# Mutational analysis of a minibinder interface

The target is the methylated-DNA-[protein]-cysteine S-methyltransferase DNA binding domain-containing protein from Acidobacteriota.

Target sequence: MQMRERIVAAIRKVPRGYVSTYGAIARAAGYPGAARQVVRTLHITAGLPWQRIVGAGGEIKLRGESAFEQRFRLESEGVTFRGRRVNMRVHEFKFATARKQPRSKNSAKTKRKLKRKANLESPAEGNPQQSQKPEARS

Starting binder sequence: MSERERRRLYRQVRSMARAFERMREFLEEEFPDPDSPEARRNFRRLRELERIKEEYRRELFEKYGLDFEEALQ

Modelled complex:
């Protein structure tokens, strides 16, 4: 199963009223550290619940009208905010224990293994300067 | 304002109008039970969306003298 397909599957698991982070999606798909690929997948794939994917700590990473739209959609799903961030204690979706990781990506079929060793105190957030909306495809 | 600024403003207005339409379409998802909490929330949100659009239209006119409907095709 290809990297994009696994990322799409992970995104679709996030139910209405819940959110996940770009990093958590990447890990759940078996590609820890591939948050940028999650952003790209959201950009190029129509029909995904893109509003449910946020930055670390519940930060809305989109800008301008896209940020407004994301918050509007989340609130319409019953998601609450603490200031500018999603209330992650209430709304963060928790994936089940990790399964086998998929193969590497980037045109190579590297059998790269991941483990939950990802040190959890990441100070960096995803950098989704790109729009998450399908409309970016015009 | 300059011609460049005017063109940027029109692009922003059209972009926001498309965003409003996407939000409406999102809220108009079909619900099997129109009395469900999800359906009732979406109906309330549709009214809120109309209020937000009206405020945007008002601010656009007050700040720039631009009519929202005229700025759209």

All structures and binding effects described here come from calculation, not from experiment.

## 1. Positions 27 and 41

With alanine in place of Leu27 and methionine in place of Arg41, the binder is predicted to bind far worse than the starting design, which remains the running best. Originally, Leu27 rests against target Phe72 and Arg41 against target Ser76; the candidate has no reliable pose. Shortening the leucine plausibly removes nonpolar cover from the aromatic ring, although the two effects cannot be separated.

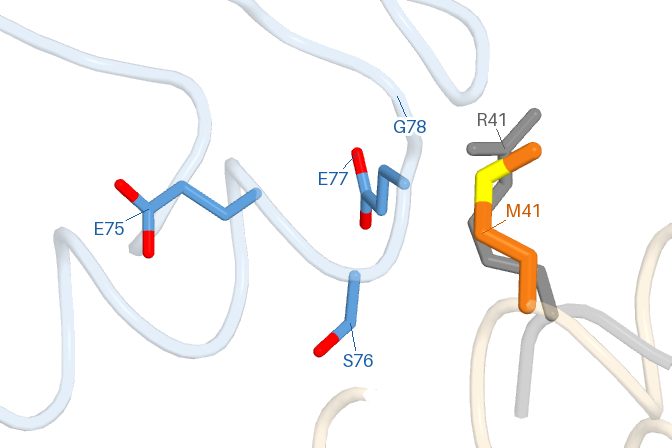
Methionine (new, orange) in place of Arg41 (old, gray), overlaid on the earlier pose, with target Glu75, Ser76 and Glu77 in blue. The close-ups each come from a single predicted structure, whose polar contacts are dashed; only those that persist from model to model count as bonds in the text.

## 2. Positions 53 and 64

A candidate with methionine in place of Lys53 and asparagine in place of Tyr64 ranks higher and becomes the running best. Neither position, both in helix 2, holds a steady target contact before or after, so local contacts do not explain the gain. The effect may be indirect: the binder shifts, bringing its Phe20 against target Phe68 and its Glu38 into a salt bridge with target Arg16, although its Glu30 also approaches the like-charged target Glu77.

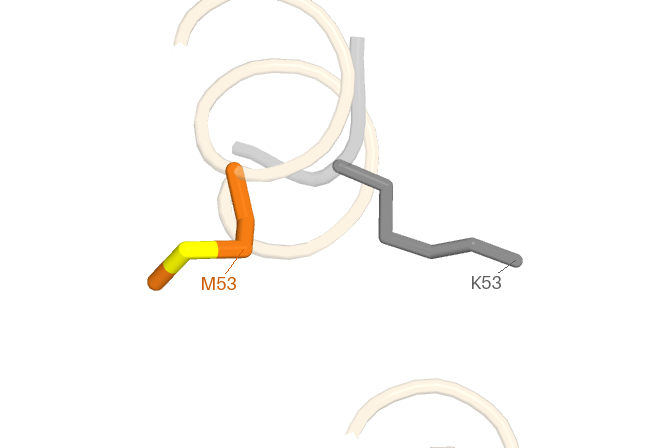
Methionine in place of Lys53, with the old binder overlaid on the new pose and no target residue near enough to draw.

## 3. Positions 22, 31, 42 and 45

Tyrosine in place of each of Arg22, Asn42 and Arg45, with histidine in place of Phe31, sharply decreases predicted affinity. In the running best, Arg22 forms salt bridges with target Glu69 and Glu135, while Arg45 pairs with target Glu75 and lies against Phe72. Binder Asn42 meets target Ser76, and Phe31 only grazes the surface. The candidate cannot be placed with confidence, perhaps because neutral tyrosines cannot replace the charge pairs.

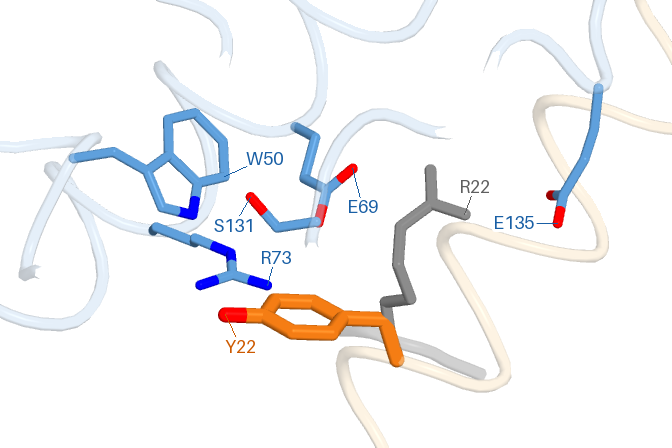
Tyrosine in place of Arg22, overlaid on the earlier pose near target Glu69, Arg73 and Glu135.

## 4. Positions 7, 15, 22 and 38

The combination of lysine in place of Arg7, leucine in place of Ser15, proline in place of Arg22 and aspartate in place of Glu38 is strongly disfavored by the calculation. No dependable pose emerges. Binder Arg7 has no stable contact to lose, but Ser15 hydrogen-bonds to target Glu65 and the backbone of target Ala136, and both Arg22 and Glu38 make salt bridges. Besides removing a charge, proline lacks the amide hydrogen a helix needs and may distort helix 1.

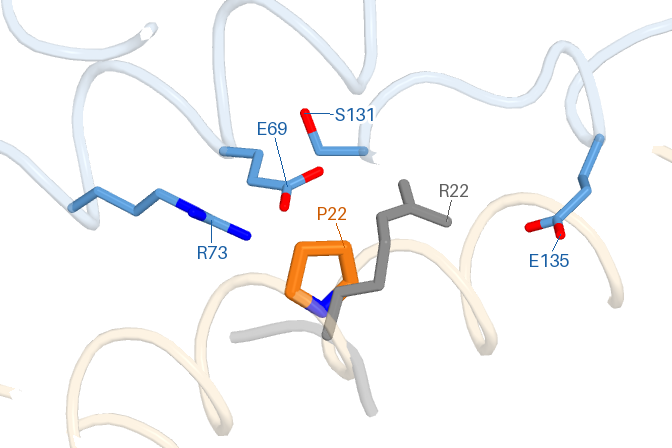
Proline in place of Arg22, overlaid on the earlier pose near target Glu69, Arg73 and Glu135.

## 5. Positions 31 and 53

With tyrosine in place of both Phe31 and Met53, the candidate ranks lower. Where the loop residue Phe31 brushes target Arg16 and Ser76, Tyr31 hydrogen-bonds to that arginine and to the serine's backbone. Position 53 stays out of contact, and the salt bridge from binder Glu38 to target Arg16 disappears. The cause is uncertain, but new hydrogen bonds evidently do not guarantee a better prediction.

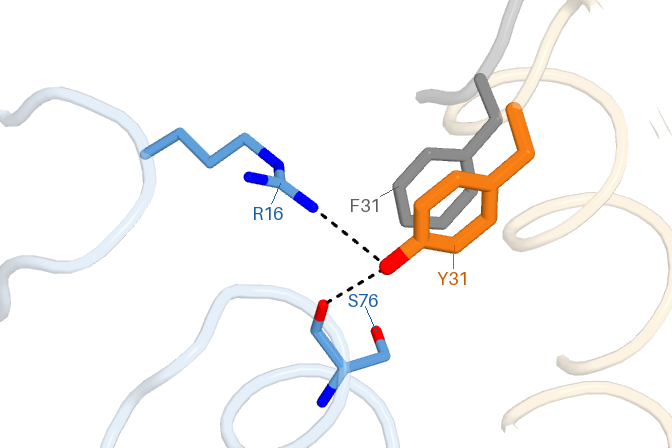
Tyrosine in place of Phe31, beside target Arg16 and Ser76.

## 6. Positions 23 and 42

Glutamine in place of Met23 and isoleucine in place of Asn42 make the candidate much less likely to bind, by the model. Met23 in helix 1 nestles among target Phe68, Glu69 and Phe72, and binder Asn42 lies against target Ser76; after mutation there is no trustworthy pose. Glutamine resembles methionine in length, but its amide probably suits the aromatic patch poorly. Isoleucine makes the opposite exchange, presenting hydrocarbon to a polar serine.

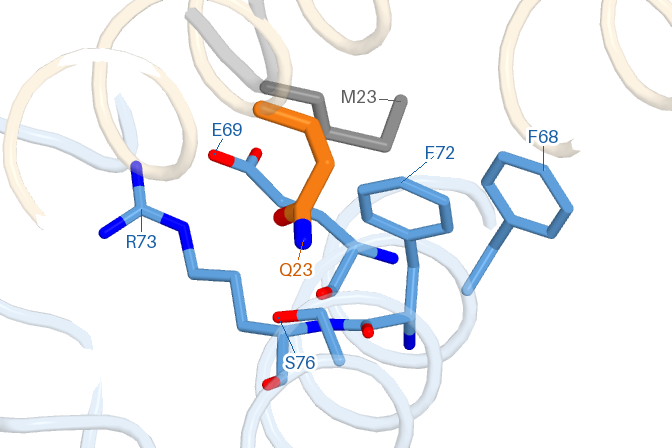
Glutamine in place of Met23, overlaid on the earlier pose near target Phe68, Glu69 and Phe72.

## 7. Positions 26 and 57

The candidate carrying tryptophan in place of Phe26 and alanine in place of Arg57 is predicted to bind better, and both mutations pass into the running best. Phe26 in helix 1 contacts target Gln51, Arg73 and Glu77, whereas Trp26 covers target Arg73, Ser76 and Glu77. Binder Phe31 now settles against that serine and Arg45 hydrogen-bonds to it, while Glu38 loses its salt bridge to target Arg16. Because position 57 makes no steady contact in either form, the broader indole ring is the likelier contributor, though it is not tested alone.

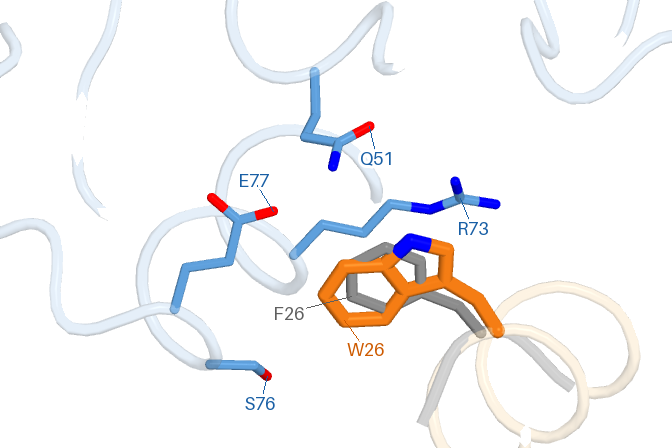
Tryptophan in place of Phe26, with target Gln51, Arg73, Ser76 and Glu77.

## 8. Positions 12 and 52

Leucine in place of Gln12 and aspartate in place of Ile52 leave predicted affinity about the same, and neither is kept. The pose shifts, and Leu12 lightly touches target Glu65, where glutamine has no lasting contact. Although Ile52 lies against target Phe68 and Phe72 in the starting design, it has no steady contact in the running best. Neither does Asp52, which may explain why so drastic a chemical change is tolerated.

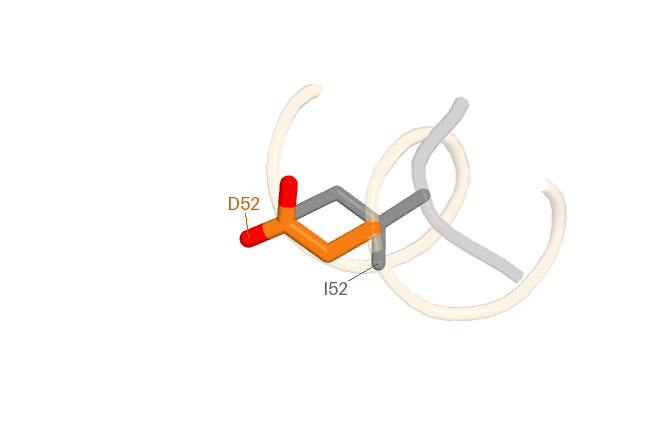
Aspartate in place of Ile52, with no target residue close enough to show.

## 9. Positions 38 and 49

With lysine in place of Glu38 and valine in place of Leu49, the candidate ranks far lower. Leu49 in helix 2 spans target Phe68 and Phe72, but in the shifted pose valine reaches only Phe68. Position 38 loses its faint contact with target Ser76, while binder Asn42 gains a hydrogen bond there. Poorer coverage of the aromatic pair is a reasonable explanation, although the charge reversal may also matter.

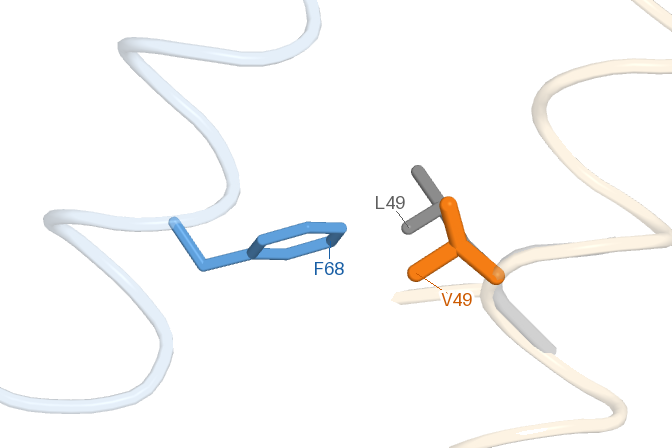
Valine in place of Leu49 near target Phe68, with the old binder overlaid on the new pose.

## 10. Positions 20 and 31

Leucine in place of Phe20 and glutamate in place of Phe31 produce a large decrease in predicted affinity. The binder moves, and position 20 trades target Phe68 for Phe72. Glu31 keeps neither of the phenylalanine's contacts with target Arg16 and Ser76, despite a charge complementary to the arginine. Binder Glu30 also loses its salt bridge to target Arg16, and Arg45 its polar links to target Glu75 and Ser76, suggesting that one or both rings help position the binder.

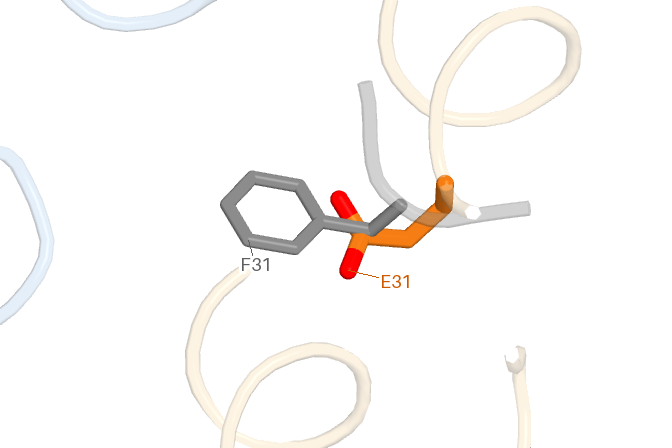
Glutamate in place of Phe31, with the old binder overlaid on the new pose and no target residue within drawing range.

## 11. Positions 15, 22, 38 and 42

This candidate has threonine in place of Ser15, lysine in place of Arg22, leucine in place of Glu38 and phenylalanine in place of Asn42, and is predicted to bind far worse. In the running best, Ser15 hydrogen-bonds to target Glu65 and Arg22 pairs with target Glu69. Binder Glu38 skims target Ser76, whose backbone hydrogen-bonds with Asn42. A bulky phenylalanine cannot make that bond, but without a credible pose the conservative mutations cannot be cleared either.

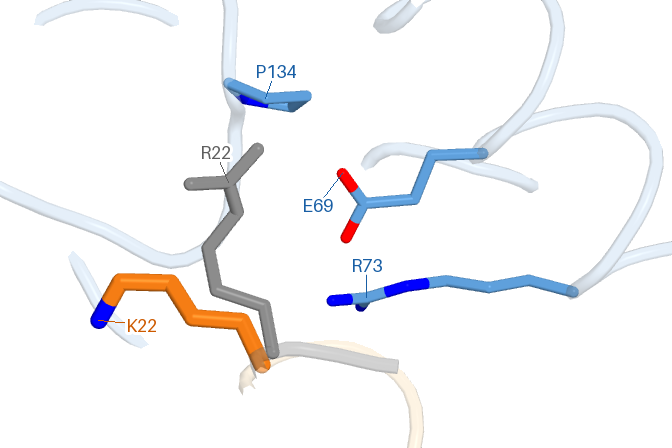
Lysine in place of Arg22, overlaid on the earlier pose near target Glu69, Arg73 and Pro134.

## 12. Positions 23, 30, 45 and 46

Phenylalanine in place of Met23, aspartate in place of Glu30, lysine in place of Arg45 and glutamate in place of Leu46 are together heavily disfavored by the calculation. Binder Met23, Arg45 and Leu46 all adjoin target Phe72 in the running best, while Glu30 engages target Arg16. The candidate has no well-defined pose. A carboxylate beside the aromatic ring would probably be costly to bury, and the shorter aspartate and lysine may not reproduce the original salt bridges.

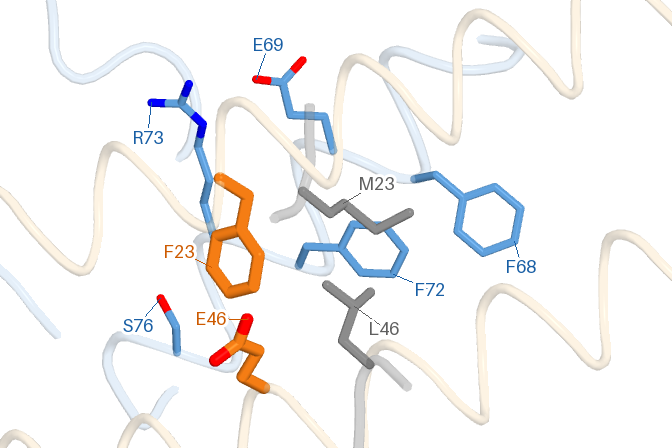
Phenylalanine in place of Met23 and glutamate in place of Leu46, with target Phe68, Glu69 and Phe72.

## 13. Positions 23 and 31

With tryptophan in place of Met23 and asparagine in place of Phe31, the candidate is much less likely to bind, by the model. Trp23 retains the contacts with target Phe68, Glu69 and Phe72 and adds a hydrogen bond to the glutamate. However, the pose shifts, binder Phe20 and Leu49 leave target Phe68, and Asn31 lacks the old contacts with target Arg16 and Ser76. The rigid indole may displace neighbors that flexible methionine accommodates, and losing the loop's ring may add to the cost.

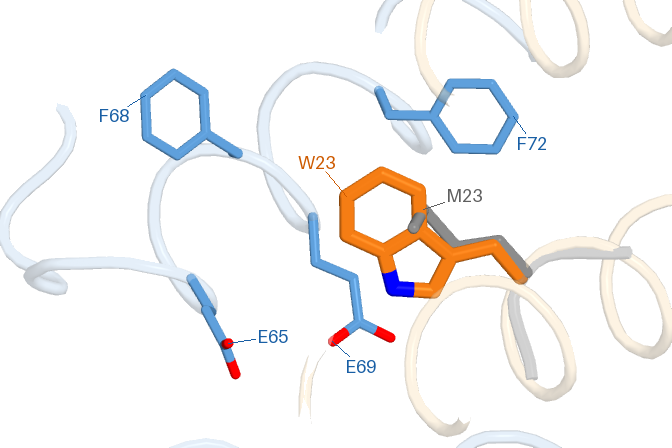
Tryptophan in place of Met23 near target Phe68, Glu69 and Phe72, with the old binder overlaid on the new pose.

## 14. Positions 15, 21, 50 and 53

Alanine in place of Ser15, aspartate in place of Glu21, arginine in place of Glu50 and tryptophan in place of Met53 increase predicted affinity, giving a new running best. Only position 15 has a steady target contact, exchanging a hydrogen bond to target Glu65 for packing against it. That bond thus appears dispensable here, perhaps because water competes for it. The pose also shifts, and the gain cannot be assigned to any single mutation.

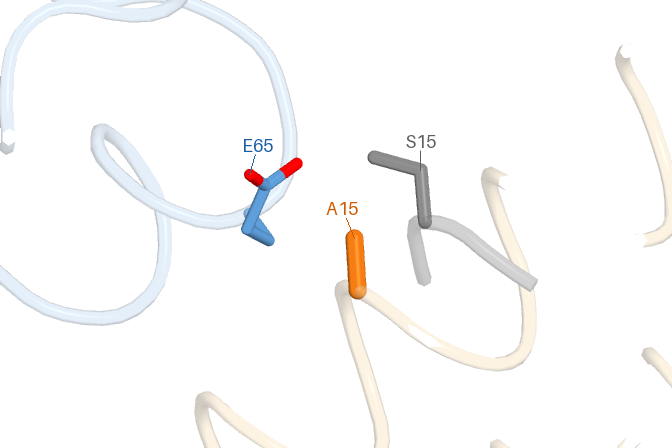
Alanine in place of Ser15, beside target Glu65.

## 15. Positions 2, 15, 20 and 26

A candidate with aspartate in place of Ser2, serine in place of Ala15, glutamine in place of Phe20 and tyrosine in place of Trp26 ranks lower. In its altered pose, Ser15 regains the hydrogen bond to target Glu65, Tyr26 hydrogen-bonds to target Glu77 and the Arg73 backbone, and binder Glu30 pairs with target Arg52. Position 2 remains without contact. Meanwhile, position 20 gives up target Phe68 and position 26 gives up target Ser76, so the lost packing may outweigh the added polar bonds.

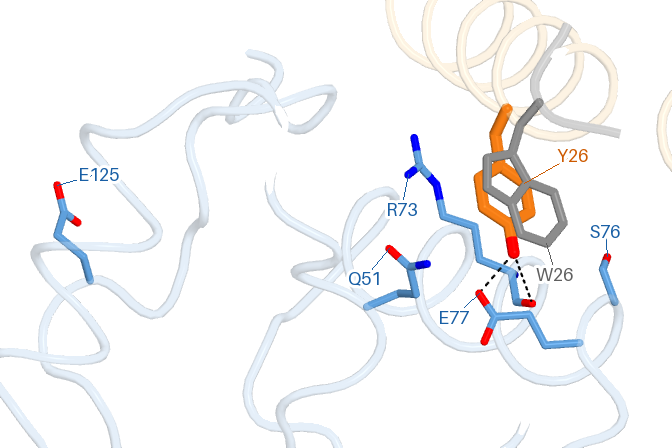
Tyrosine in place of Trp26, with target Arg73, Ser76 and Glu77.

## 16. Positions 12, 27, 29 and 45

With arginine in place of Gln12, proline in place of Leu27, phenylalanine in place of Glu29 and histidine in place of Arg45, predicted affinity decreases steeply. No reliable complex is obtained. Binder Gln12 and Glu29 have no steady contacts, whereas Leu27 and Arg45 both flank target Phe72. Proline may disrupt helix 1, and the shorter, mostly neutral histidine is unlikely to preserve the arginine's bonds to target Glu75 and Ser76.

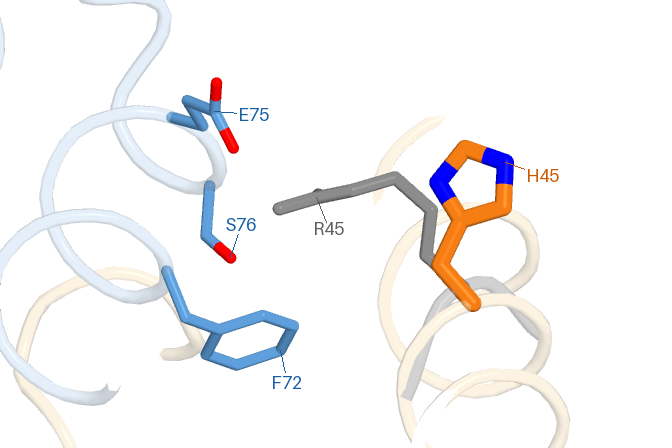
Histidine in place of Arg45, overlaid on the earlier pose near target Phe72, Glu75 and Ser76.

## 17. Positions 22 and 27

Isoleucine in place of Arg22 and glutamate in place of Leu27 yield a candidate predicted to bind far worse. The first mutation removes the charge that pairs with target Glu69, and the second introduces a charge where leucine covers target Phe72. Either mismatch could account for the result, but the pose is too uncertain to distinguish them.

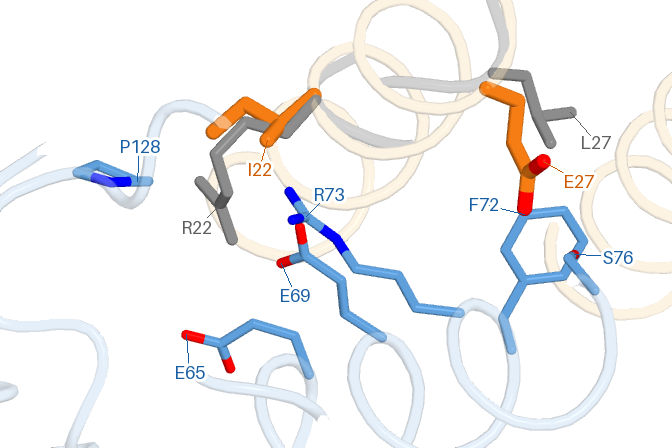
Isoleucine in place of Arg22 and glutamate in place of Leu27, overlaid on the earlier pose near target Glu69, Phe72 and Arg73.

## What the predictions favor

The best design overall is candidate 14, which also carries the mutations of candidates 2 and 7 and ranks far higher than the starting design. It differs from the start by Ala15, Asp21, Trp26, Arg50, Trp53, Ala57 and Asn64. Of these, only Ala15 and Trp26 steadily contact the target in its confidently predicted interface.

Final binder sequence: MSERERRRLYRQVRAMARAFDRMREWLEEEFPDPDSPEARRNFRRLRELRRIWEEYARELFEKNGLDFEEALQ

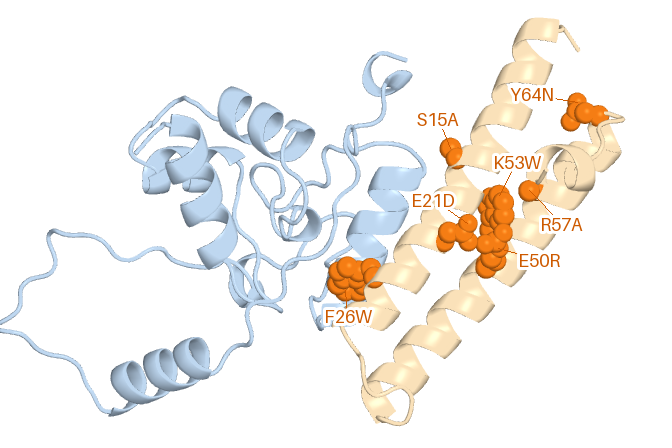
The whole final complex, with the target pale blue, the binder pale orange and side chains that differ from the start as orange spheres.

Because every candidate combines mutations, preferences at single positions remain inferences. The predictions chiefly favor nonpolar cover for target Phe68 and Phe72. Binder Met16 and Phe20 meet the first ring, Leu27 and Leu46 meet the second, and Met23 and Leu49 span both. Nearby, a broad aromatic side chain at position 26 lies over target Arg73, Ser76 and Glu77, and phenylalanine is favored at loop position 31.

Around this core, the favored designs keep Arg22 opposite target Glu69, Arg45 opposite target Glu75, Glu30 opposite target Arg16 and Asn42 at the backbone of target Ser76. A small residue at position 15 faces target Glu65. The predictions argue against proline in the contacting part of helix 1, polar or charged groups against the aromatic pair, shorter side chains at positions 27 and 49, bulkier ones at position 23, and extra hydrogen bonds obtained at the expense of packing.